The target is the ribosomal processing cysteine protease Prp: MIRIEIYRGQDGRIERFSVEGHAEYDEPGKDIVCAGVSAVTVGAVNAVEALTGHVLGTDMEHGLLLVTIPKELEAEIDAKMQLLLEGMVVMLQTIEQSYGAYIAITYH

The starting design is a 76-residue minibinder: MSELYEALKRLAKRYFPGDPERAADGLFALMLMANPGMTEEDVEEKAREISEDFGLDFEEVKEENMRQWEAYKALQ

Computed backbone of the complex, before any changes:
């Protein structure tokens, strides 16, 4: 199972997200659930850089992807980042609807 | 229009109310996330769809979408 955690502040702003585990839908290298989640999450990090020019802080440790969003951003840049991160959540929820036995999204 | 496109469009408009150019730019970036294998033809088709949906100049939307697409590909 892939476990995705979305961390929001009191204002609802996404501050951090993490991706951990394996779907085990198919064999490694053929697993479309793992590939889809990776494409959406890494894709969001890349889309943030392409749209805003800002590089998100990412950590990879023991099979865990952790992405942290900076707090001190200009309002326009922050709105662009949050839009793309919310879009990432919508796309992950779409995957969960189709493959709910293999992915779990938790909101904090 | 797909359910995903419409959902992402609503999201983009929510983040940039009264600013269709910024909403369109954000929506295209979301479409890139959803289809990272977009071809140049796909970018033009999407620019036409977005410009019509947002009431924007097609060539200006296409120019910005192509810039985002090139930047995104360089990071992949």
């Amino acid at each position: 199972m892939i476990r995705i955690e979305i961390y929001r502040g009191q204002d609802g702003r996404i501050e951090r997200f993490s991706v951990e585990g394996h779907a085990e839908y198919d064999e490694p290298g053929k697993d479309i659930v793992c590939a889809g989640v990776s494409a959406v999450t890494v894709g969001a990090v890349n889309a943030v850089e392409a749209l805003t020019g800002h590089v998100l802080g990412t950590d990879m440790e023991h099979g865990l992807l952790l992405v942290t969003i900076p707090k001190e951003l200009e309002a326009e840049i922050d709105a662009k980042m949050q839009l793309l991160l919310e879009g990432m959540v919508v796309m992950l929820q779409t995957i969960e609807q189709s493959y709910g036995a293999y992915i779990a999204i938790t909101y904090h | 229009m797909s359910e995903l496109y419409e959902a992402l469009k609503r999201l983009a408009k929510r983040y940039f109310p009264g600013d269709p150019e910024r909403a369109a730019d954000g929506l295209f970036a979301l479409m890139l996330m959803a289809n990272p294998g977009m071809t140049e033809e796909d970018v033009e088709e999407k620019a036409r769809e977005i410009s019509e949906d947002f009431g924007l100049d097609f060539e200006e939307v296409k120019e910005e979408n192509m810039r985002q697409w090139e930047a995104y590909k360089a990071l992949q």

The site is a helical, largely nonpolar face of the target. Ala44, Ala47, Ala50 and Leu51 line one side, and Leu83, Leu84, Gly87, Val90 and Met91 the other, with charged Glu49, Glu76, Lys80 and Glu86 nearby. The binder meets it with helices 1, 2 and 4.

All structures and outcomes here are computed, not measured. Each trial makes substitutions in the working design, the best binder so far, and is compared with it. Substitutions made together share the credit or blame.

Trial 1 is Tyr15Asn/Gly26Val/Tyr72Ala. Tyr15, on helix 1, lies against the target's Ala79, Gln82, Leu83 and Glu86. Gly26, on helix 2, only grazes the target, while Tyr72, on helix 4, covers its Asn46, Ala47 and Ala50. The variant comes out far behind in the prediction, with no reliable placement on the target. Removing aromatic rings from both sides of the interface probably costs too much packing.

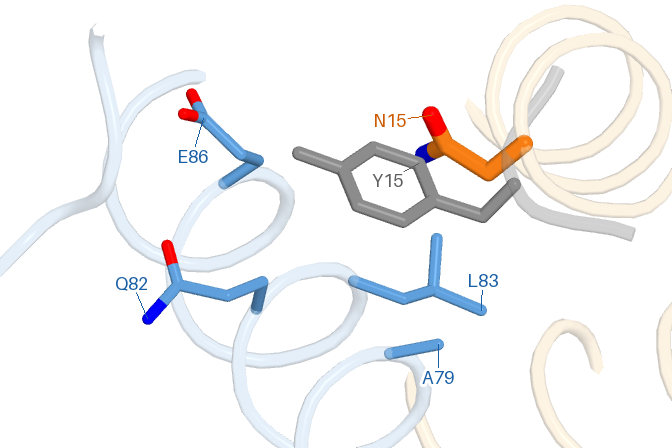
Tyr15Asn overlaid on the earlier pose near target Ala79, Gln82, Leu83 and Glu86, with the old side chain gray, the new one orange and target residues blue. The close-ups each come from a single predicted structure, whose polar contacts are dashed; only those that persist from model to model count as bonds in the text.

Trial 2 makes Phe16Glu/Ala34Leu/Gln76Thr. Phe16, in the loop after helix 1, rests on target Ala79, Lys80 and Leu83; Ala34 meets target Met91, and Gln76 brushes target Asn46. The set is expected to reduce affinity sharply. Leu34 keeps the Met91 contact, but neither Glu16 nor Thr76 holds on to the target. A carboxylate is likely a poor replacement for a ring covering nonpolar surface.

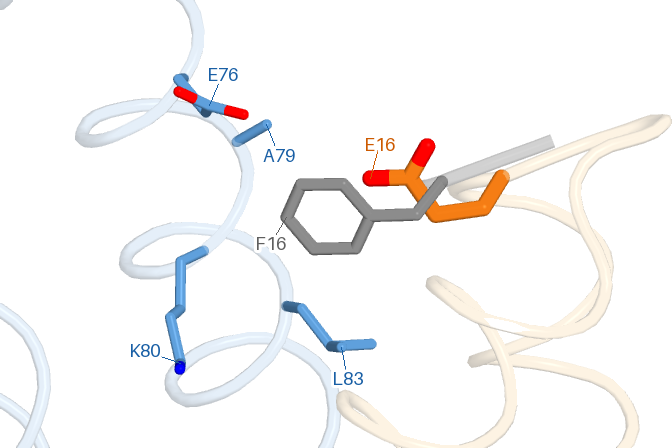
Phe16Glu beside target Glu76, Ala79, Lys80 and Leu83.

In trial 3, Leu11Val/Tyr15Asn/Met33Glu changes Tyr15 along with Leu11, which touches target Leu83 and Glu86, and Met33, which reaches from helix 2 to target Ala44, Ala47, Leu84, Met88 and Met91. The prediction puts it far behind, and no dependable pose emerges. Burying a charge in the oily middle of the site is a plausible cause, compounded by smaller side chains on helix 1.

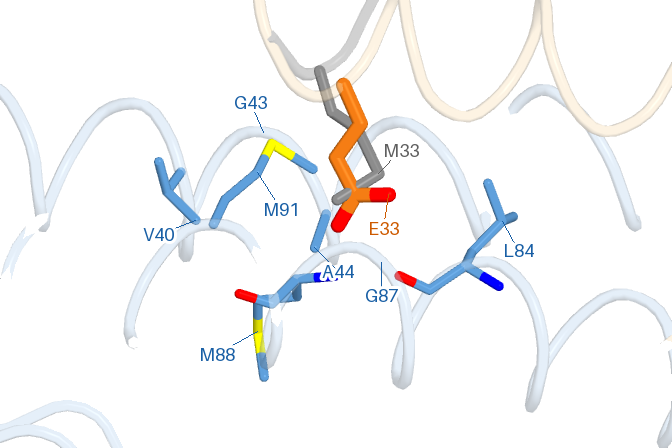
Met33Glu among target Ala44, Leu84, Gly87, Met88 and Met91.

Trial 4, Leu11Phe/Asp25Glu, enlarges the residue over target Leu83 and Glu86 and lengthens Asp25, which scarcely reaches target Leu51. A large reduction in affinity is expected. Glu25 forms a salt bridge with target Lys80, but Phe11 leaves the leucine's partners for target Val90. The ring may fit poorly here, and an exposed salt bridge often contributes little.

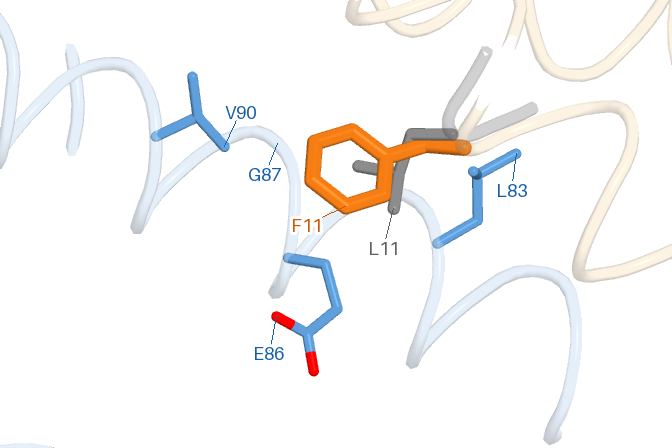
Leu11Phe near target Leu83, Glu86, Gly87 and Val90.

Trial 5 combines Leu4Tyr/Leu30Ile/Ala34Ile. Leu4 skims target Val90, Leu30 sits on target Leu83 and Leu84, and Ala34 adjoins target Met91. This variant lands far behind in the prediction. Tyr4 gains packing and a hydrogen bond at target Thr94, and Ile34 retains Met91. However, Ile30 loses Leu84, and the binder's Phe16 and Met33 each give up a partner. Isoleucine branches close to the backbone, so the pair may disturb how helix 2 sits.

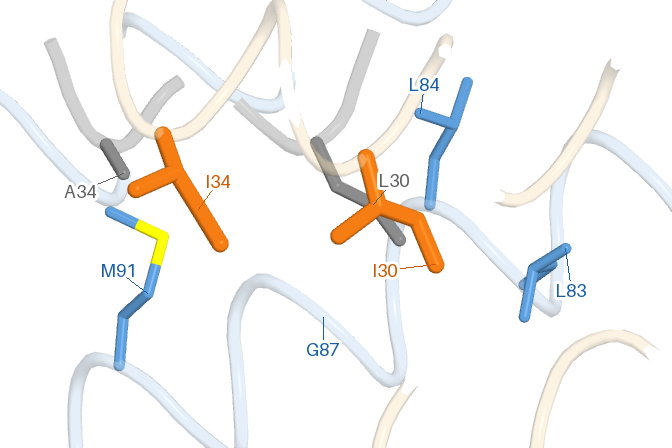
Leu30Ile and Ala34Ile facing target Leu83, Leu84, Gly87 and Met91.

Trial 6 tests Arg22Val/Met33Trp. Arg22, on helix 2, forms a salt bridge with target Glu76, and Met33 occupies the center of the site. The pair is expected to reduce affinity greatly, and the complex cannot be modelled with confidence. Valine cannot make the salt bridge, and rigid tryptophan may be too bulky for a space that flexible methionine fits.

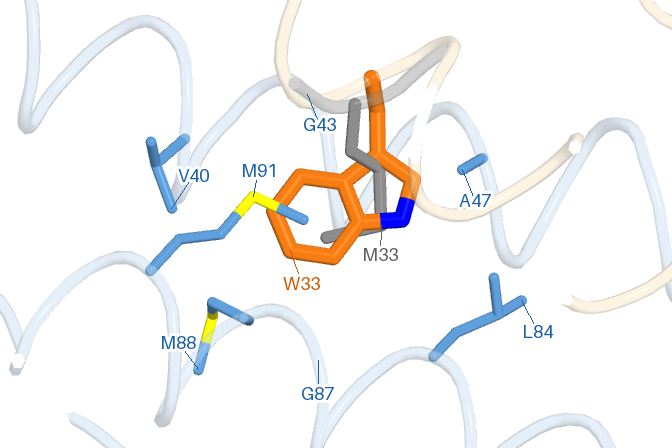
Met33Trp among target Gly43, Ala47, Leu84, Gly87 and Met91.

Trial 7 is Leu11Glu/Tyr15Asn/Asn65Tyr. Leu11 and Tyr15 share target Leu83 and Glu86, whereas Asn65, on helix 4, has no lasting contact. It finishes far behind in the prediction. Asn15 touches Leu83 and hydrogen-bonds to the backbone of target Ala79, and Tyr65 finds no partner. Glu11 meets target Val90 but lies close to Glu86, so repulsion probably adds to the loss of the tyrosine ring.

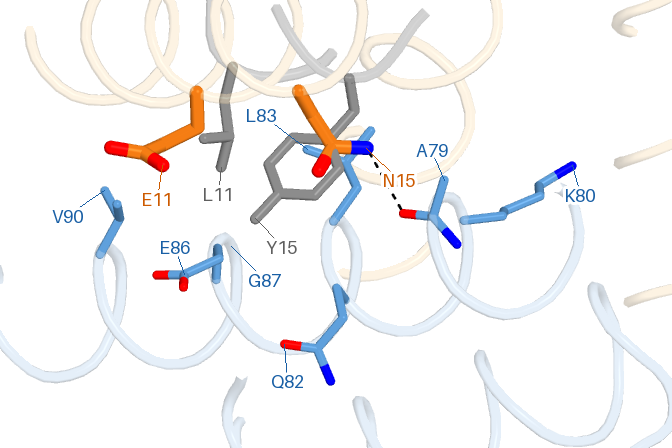
Tyr15Asn and Leu11Glu near target Ala79, Leu83, Glu86 and Val90.

Trial 8 introduces Leu8Ile/Leu75Gln. Leu8, on helix 1, contacts target Val90 and Met91; Leu75, near the binder's C-terminus, contacts target Asn46 and Glu49. The change is expected to reduce affinity. Gln75 moves to target Ala50, while Ile8 loses steady contact, suggesting that position 8 needs a side chain with its bulk farther from the backbone.

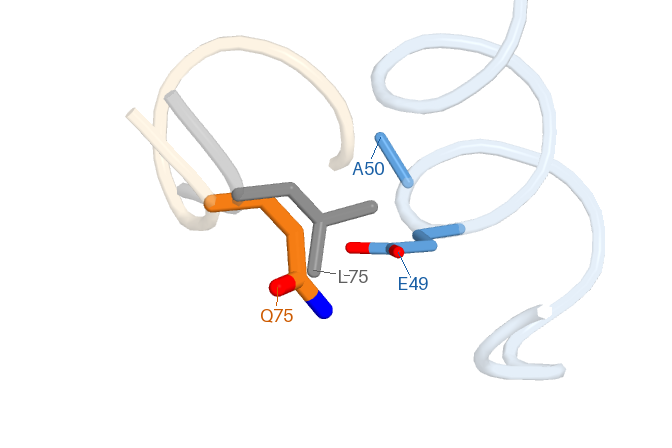
Leu75Gln near target Glu49 and Ala50, with the earlier binder overlaid on the new pose.

Trial 9 makes Ala29Met/Lys46Met/Leu75Lys. Ala29, on helix 2, touches target Leu84, the binder's Lys46 on helix 3 has no target partner, and Leu75 lies by target Asn46 and Glu49. The variant comes out ahead in the prediction and becomes the working design. Met29 stretches to target Leu51 and Lys80, Lys75 rests on target Ala50, and Met46 stays off the interface. The binder's Tyr72 also gains Leu51, although Ala12, Tyr15 and Phe16 lose some contact. Methionine bridging the two sides of the site is a likely contributor.

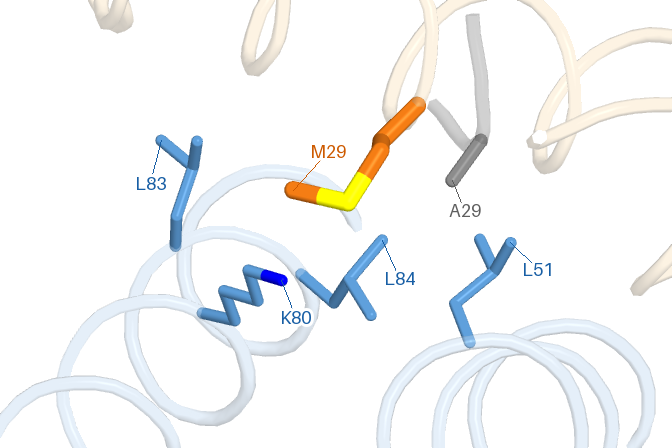
Ala29Met among target Leu51, Lys80, Leu83 and Leu84.

Trial 10, Phe16Met/Lys75Glu, replaces the ring now resting on target Ala79 and reverses the charge over target Ala50. Affinity is expected to fall steeply. Met16 only brushes target Leu83, while Glu75 still meets Ala50. Lost ring packing may be responsible, perhaps together with an acid placed in the neighborhood of target Glu49.

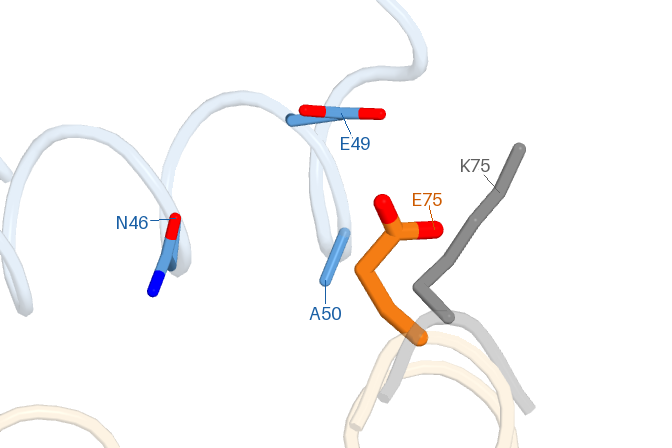
Lys75Glu near target Asn46, Glu49 and Ala50.

Trial 11 pairs Leu8Phe/Phe54Leu. In the working design Leu8 rests on target Val90, and Phe54, on helix 3, makes no steady target contact. The pair is expected to enhance affinity, and both substitutions are carried forward. Phe8 spans target Gly87, Val90 and Met91, while Leu54 remains off the interface. Nearby, the binder's Leu11 trades Leu83 for Val90, and Tyr15 trades Ala79 for Glu86. Glycine has no side chain, so Gly87 probably leaves a hollow that the ring can fill.

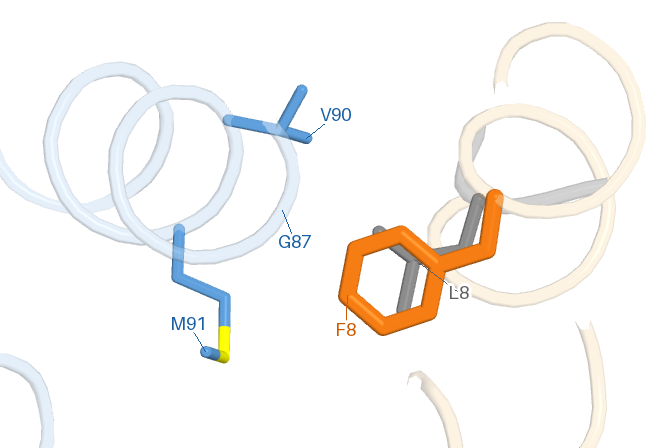
Leu8Phe beside target Gly87, Val90 and Met91.

Trial 12 is Ala12Gly/Leu30Met/Tyr72Arg. Ala12 grazes target Leu83, Leu30 covers target Leu83 and Leu84, and Tyr72 lies across target Ala47, Ala50 and Leu51. The prediction leaves it far behind. The binder shifts, and none of the new residues keeps a steady contact. Altering two nonpolar anchors at once probably unseats it, and glycine may also loosen helix 1.

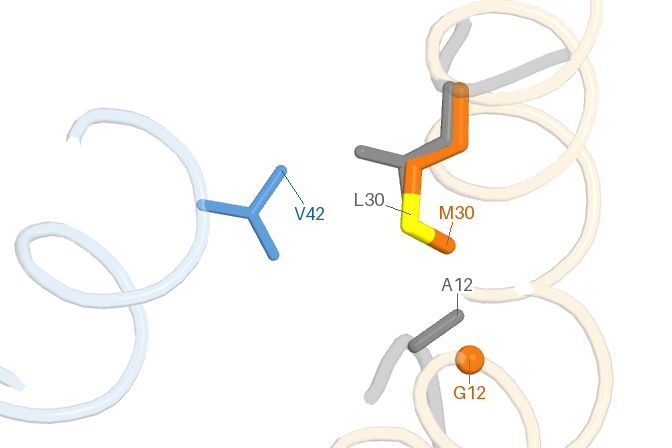
Leu30Met and Ala12Gly with target Val42, the earlier binder overlaid on the new pose.

Trial 13 tries Leu4Gly/Met33Asn. Leu4 lightly touches target Val90 and Met91, while Met33 now contacts target Ala44, Ala47, Leu84, Gly87 and Met91. This is expected to reduce affinity by a wide margin. Gly4 touches nothing, Asn33 keeps only Ala47, and the binder's Phe8 and Leu30 lose partners too. Short, polar asparagine likely leaves the center underfilled.

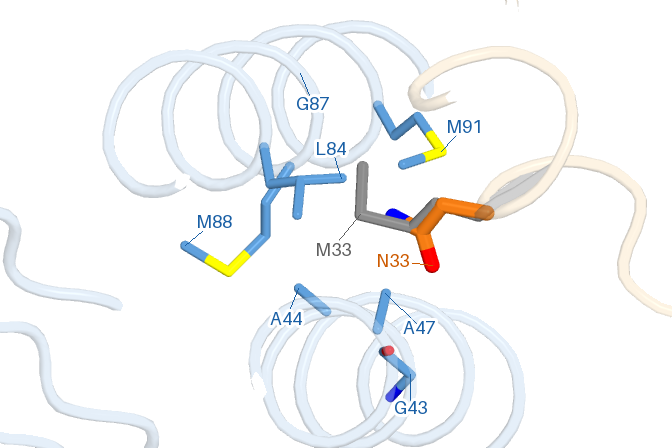
Met33Asn among target Ala44, Ala47, Leu84, Gly87 and Met91.

Trial 14, Tyr15Ser/Met33Ile/Tyr72Met, alters the central methionine and the tyrosines on either side, which lie over target Leu83 and Ala50 respectively. It comes out far behind in the prediction, without a trustworthy pose. Isoleucine is nonpolar but lacks methionine's reach, though the loss of both rings could be explanation enough.

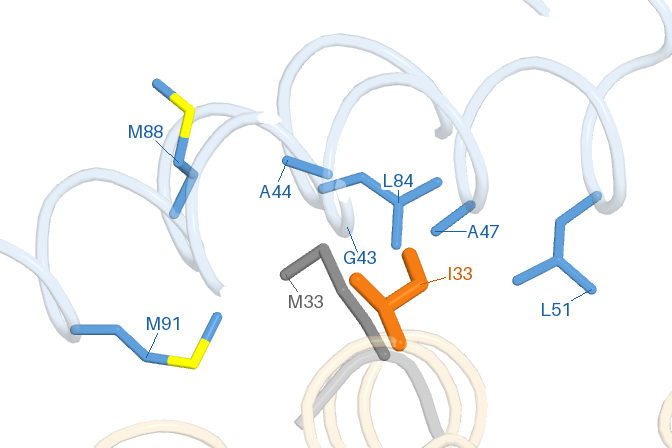
Met33Ile overlaid on the earlier pose near target Ala44, Ala47, Leu84 and Met91.

Trial 15 makes Leu4Asn/Ala71Ile at the margins, where Leu4 skims target Val90 and Met91 and Ala71 skims target Ala50. Predicted affinity is about unchanged, and the working design stays as it is. Asn4 grazes target Met91 and Thr94, and Ile71 hardly reaches Ala50. Both positions seem too peripheral for these substitutions to matter much.

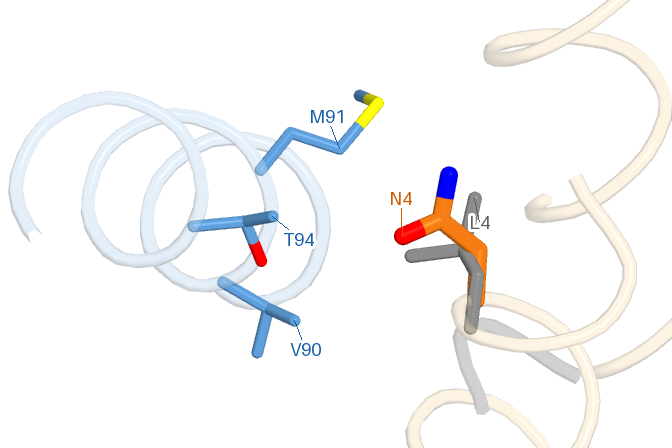
Leu4Asn near target Val90, Met91 and Thr94.

Trial 16 combines Arg14Glu/Leu30Ala/Lys75Leu. Arg14, on helix 1, has no steady partner, Leu30 sits on target Leu83 and Leu84, and Lys75 meets target Ala50. A major reduction in affinity is expected. The binder moves, leaving Ala30 just brushing target Ala39, and Glu14 and Leu75 without stable contacts. Since the starting design accommodates Leu75, the gap left at position 30 is a likelier cause.

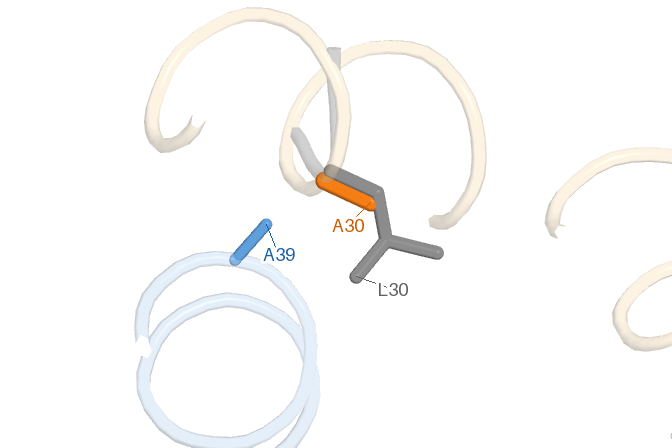
Leu30Ala with target Ala39, the earlier binder overlaid on the new pose.

Trial 17 changes helix 4 with Tyr72Glu/Lys75Thr. Both original residues touch target Ala50, and Tyr72 also covers target Ala47 and Leu51. The variant comes out behind in the prediction. Thr75 keeps Ala50, and Glu72 keeps Ala50 and Leu51 but loses Ala47. Glutamate's carbon chain may replace part of the ring's packing, while bringing a charge to a nonpolar patch.

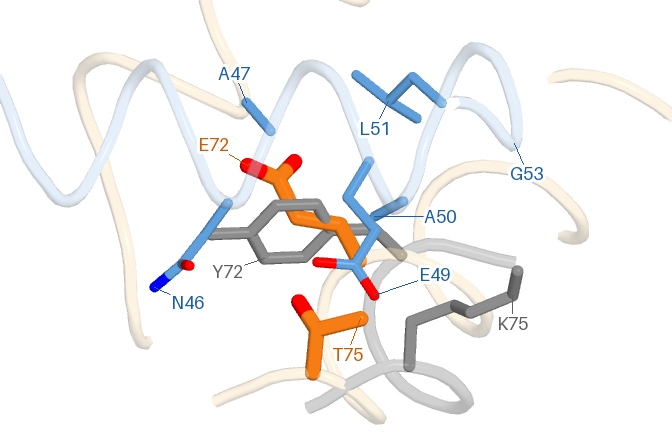
Tyr72Glu and Lys75Thr near target Ala47, Glu49, Ala50 and Leu51.

Trial 18 is Phe8Tyr/Ala12Gln/Phe16Arg. Phe8 lies over target Gly87, Val90 and Met91, Ala12 is just within reach of target Leu83, and Phe16 meets target Ala79. The set is expected to reduce affinity severely, and no convincing pose is found. Each substitution adds a polar group against nonpolar surface, where shedding its bound water would probably be costly.

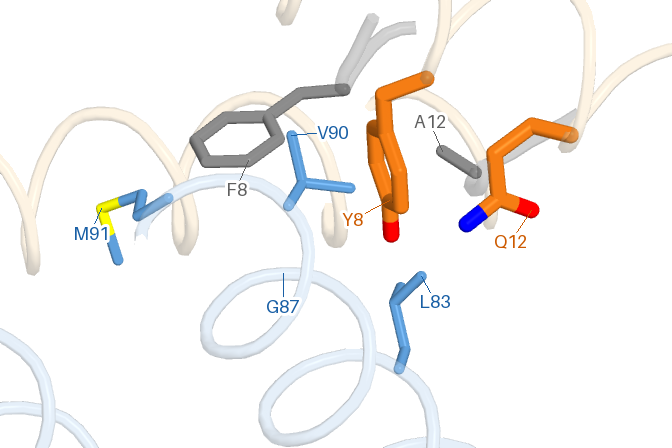
Phe8Tyr and Ala12Gln overlaid on the earlier pose near target Leu83, Gly87, Val90 and Met91.

Trial 19, Phe8Leu/Tyr15Asn/Met29Gly, shrinks Phe8 over target Gly87, Tyr15 along target Gln82, Leu83 and Glu86, and Met29 between target Leu51 and Lys80. It falls far behind in the prediction. Leu8 and Gly29 barely reach the target, and Asn15 retains only Leu83. A new hydrogen bond from the binder's Gln68 to Lys80 apparently cannot make up for so much lost packing.

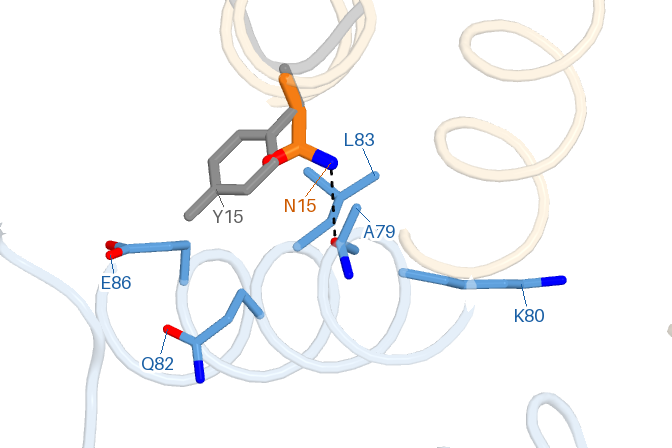
Tyr15Asn near target Ala79, Lys80, Gln82, Leu83 and Glu86.

The best design overall comes from trial 11 and carries Leu8Phe/Ala29Met/Lys46Met/Phe54Leu/Leu75Lys. It comes out far ahead of the starting design in the prediction, with a confidently modelled interface.

Its sequence is: MSELYEAFKRLAKRYFPGDPERAADGLFMLMLMANPGMTEEDVEEMAREISEDLGLDFEEVKEENMRQWEAYKAKQ

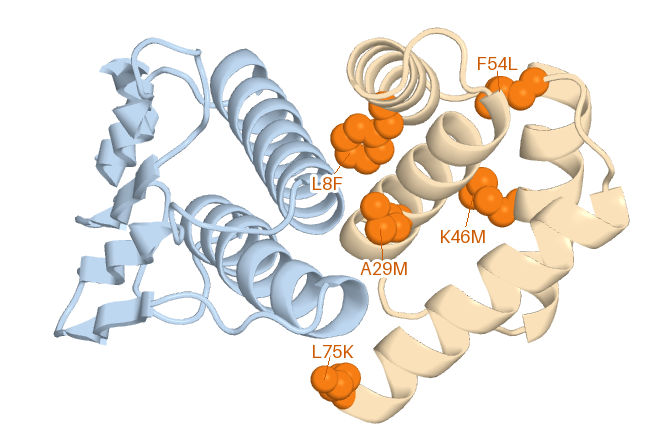
The final complex, with the target pale blue, the binder pale orange and side chains that differ from the start as orange spheres.

For this target, the predictions favor well-fitted nonpolar packing across both sides of the site. On binder helix 2, that means long, flexible methionine at 33 in the center, leucine at 30 against target Leu83 and Leu84, and methionine at 29 reaching target Leu51 and Lys80. Around helix 1, they favor phenylalanine at 8 over target Gly87, leucine at 11, tyrosine at 15 along target Leu83 and Glu86, and phenylalanine at 16 on target Ala79. Tyrosine at 72 covers target Ala47, Ala50 and Leu51. Charges suit the rim, where the binder's Arg22 pairs with target Glu76 and Lys75 rests on target Ala50. Binder positions 4 and 71 appear more tolerant, and Met46 and Leu54 have no demonstrated role of their own.

The predictions disfavor small or polar replacements for the nonpolar anchors, tryptophan at 33, isoleucine at 8, 30 or 33, and acids at 11, 16, 33, 72 or 75, though each was tried only alongside other substitutions. Wherever a new hydrogen bond or salt bridge comes with lost packing in these trials, the prediction favors the design that keeps the packing.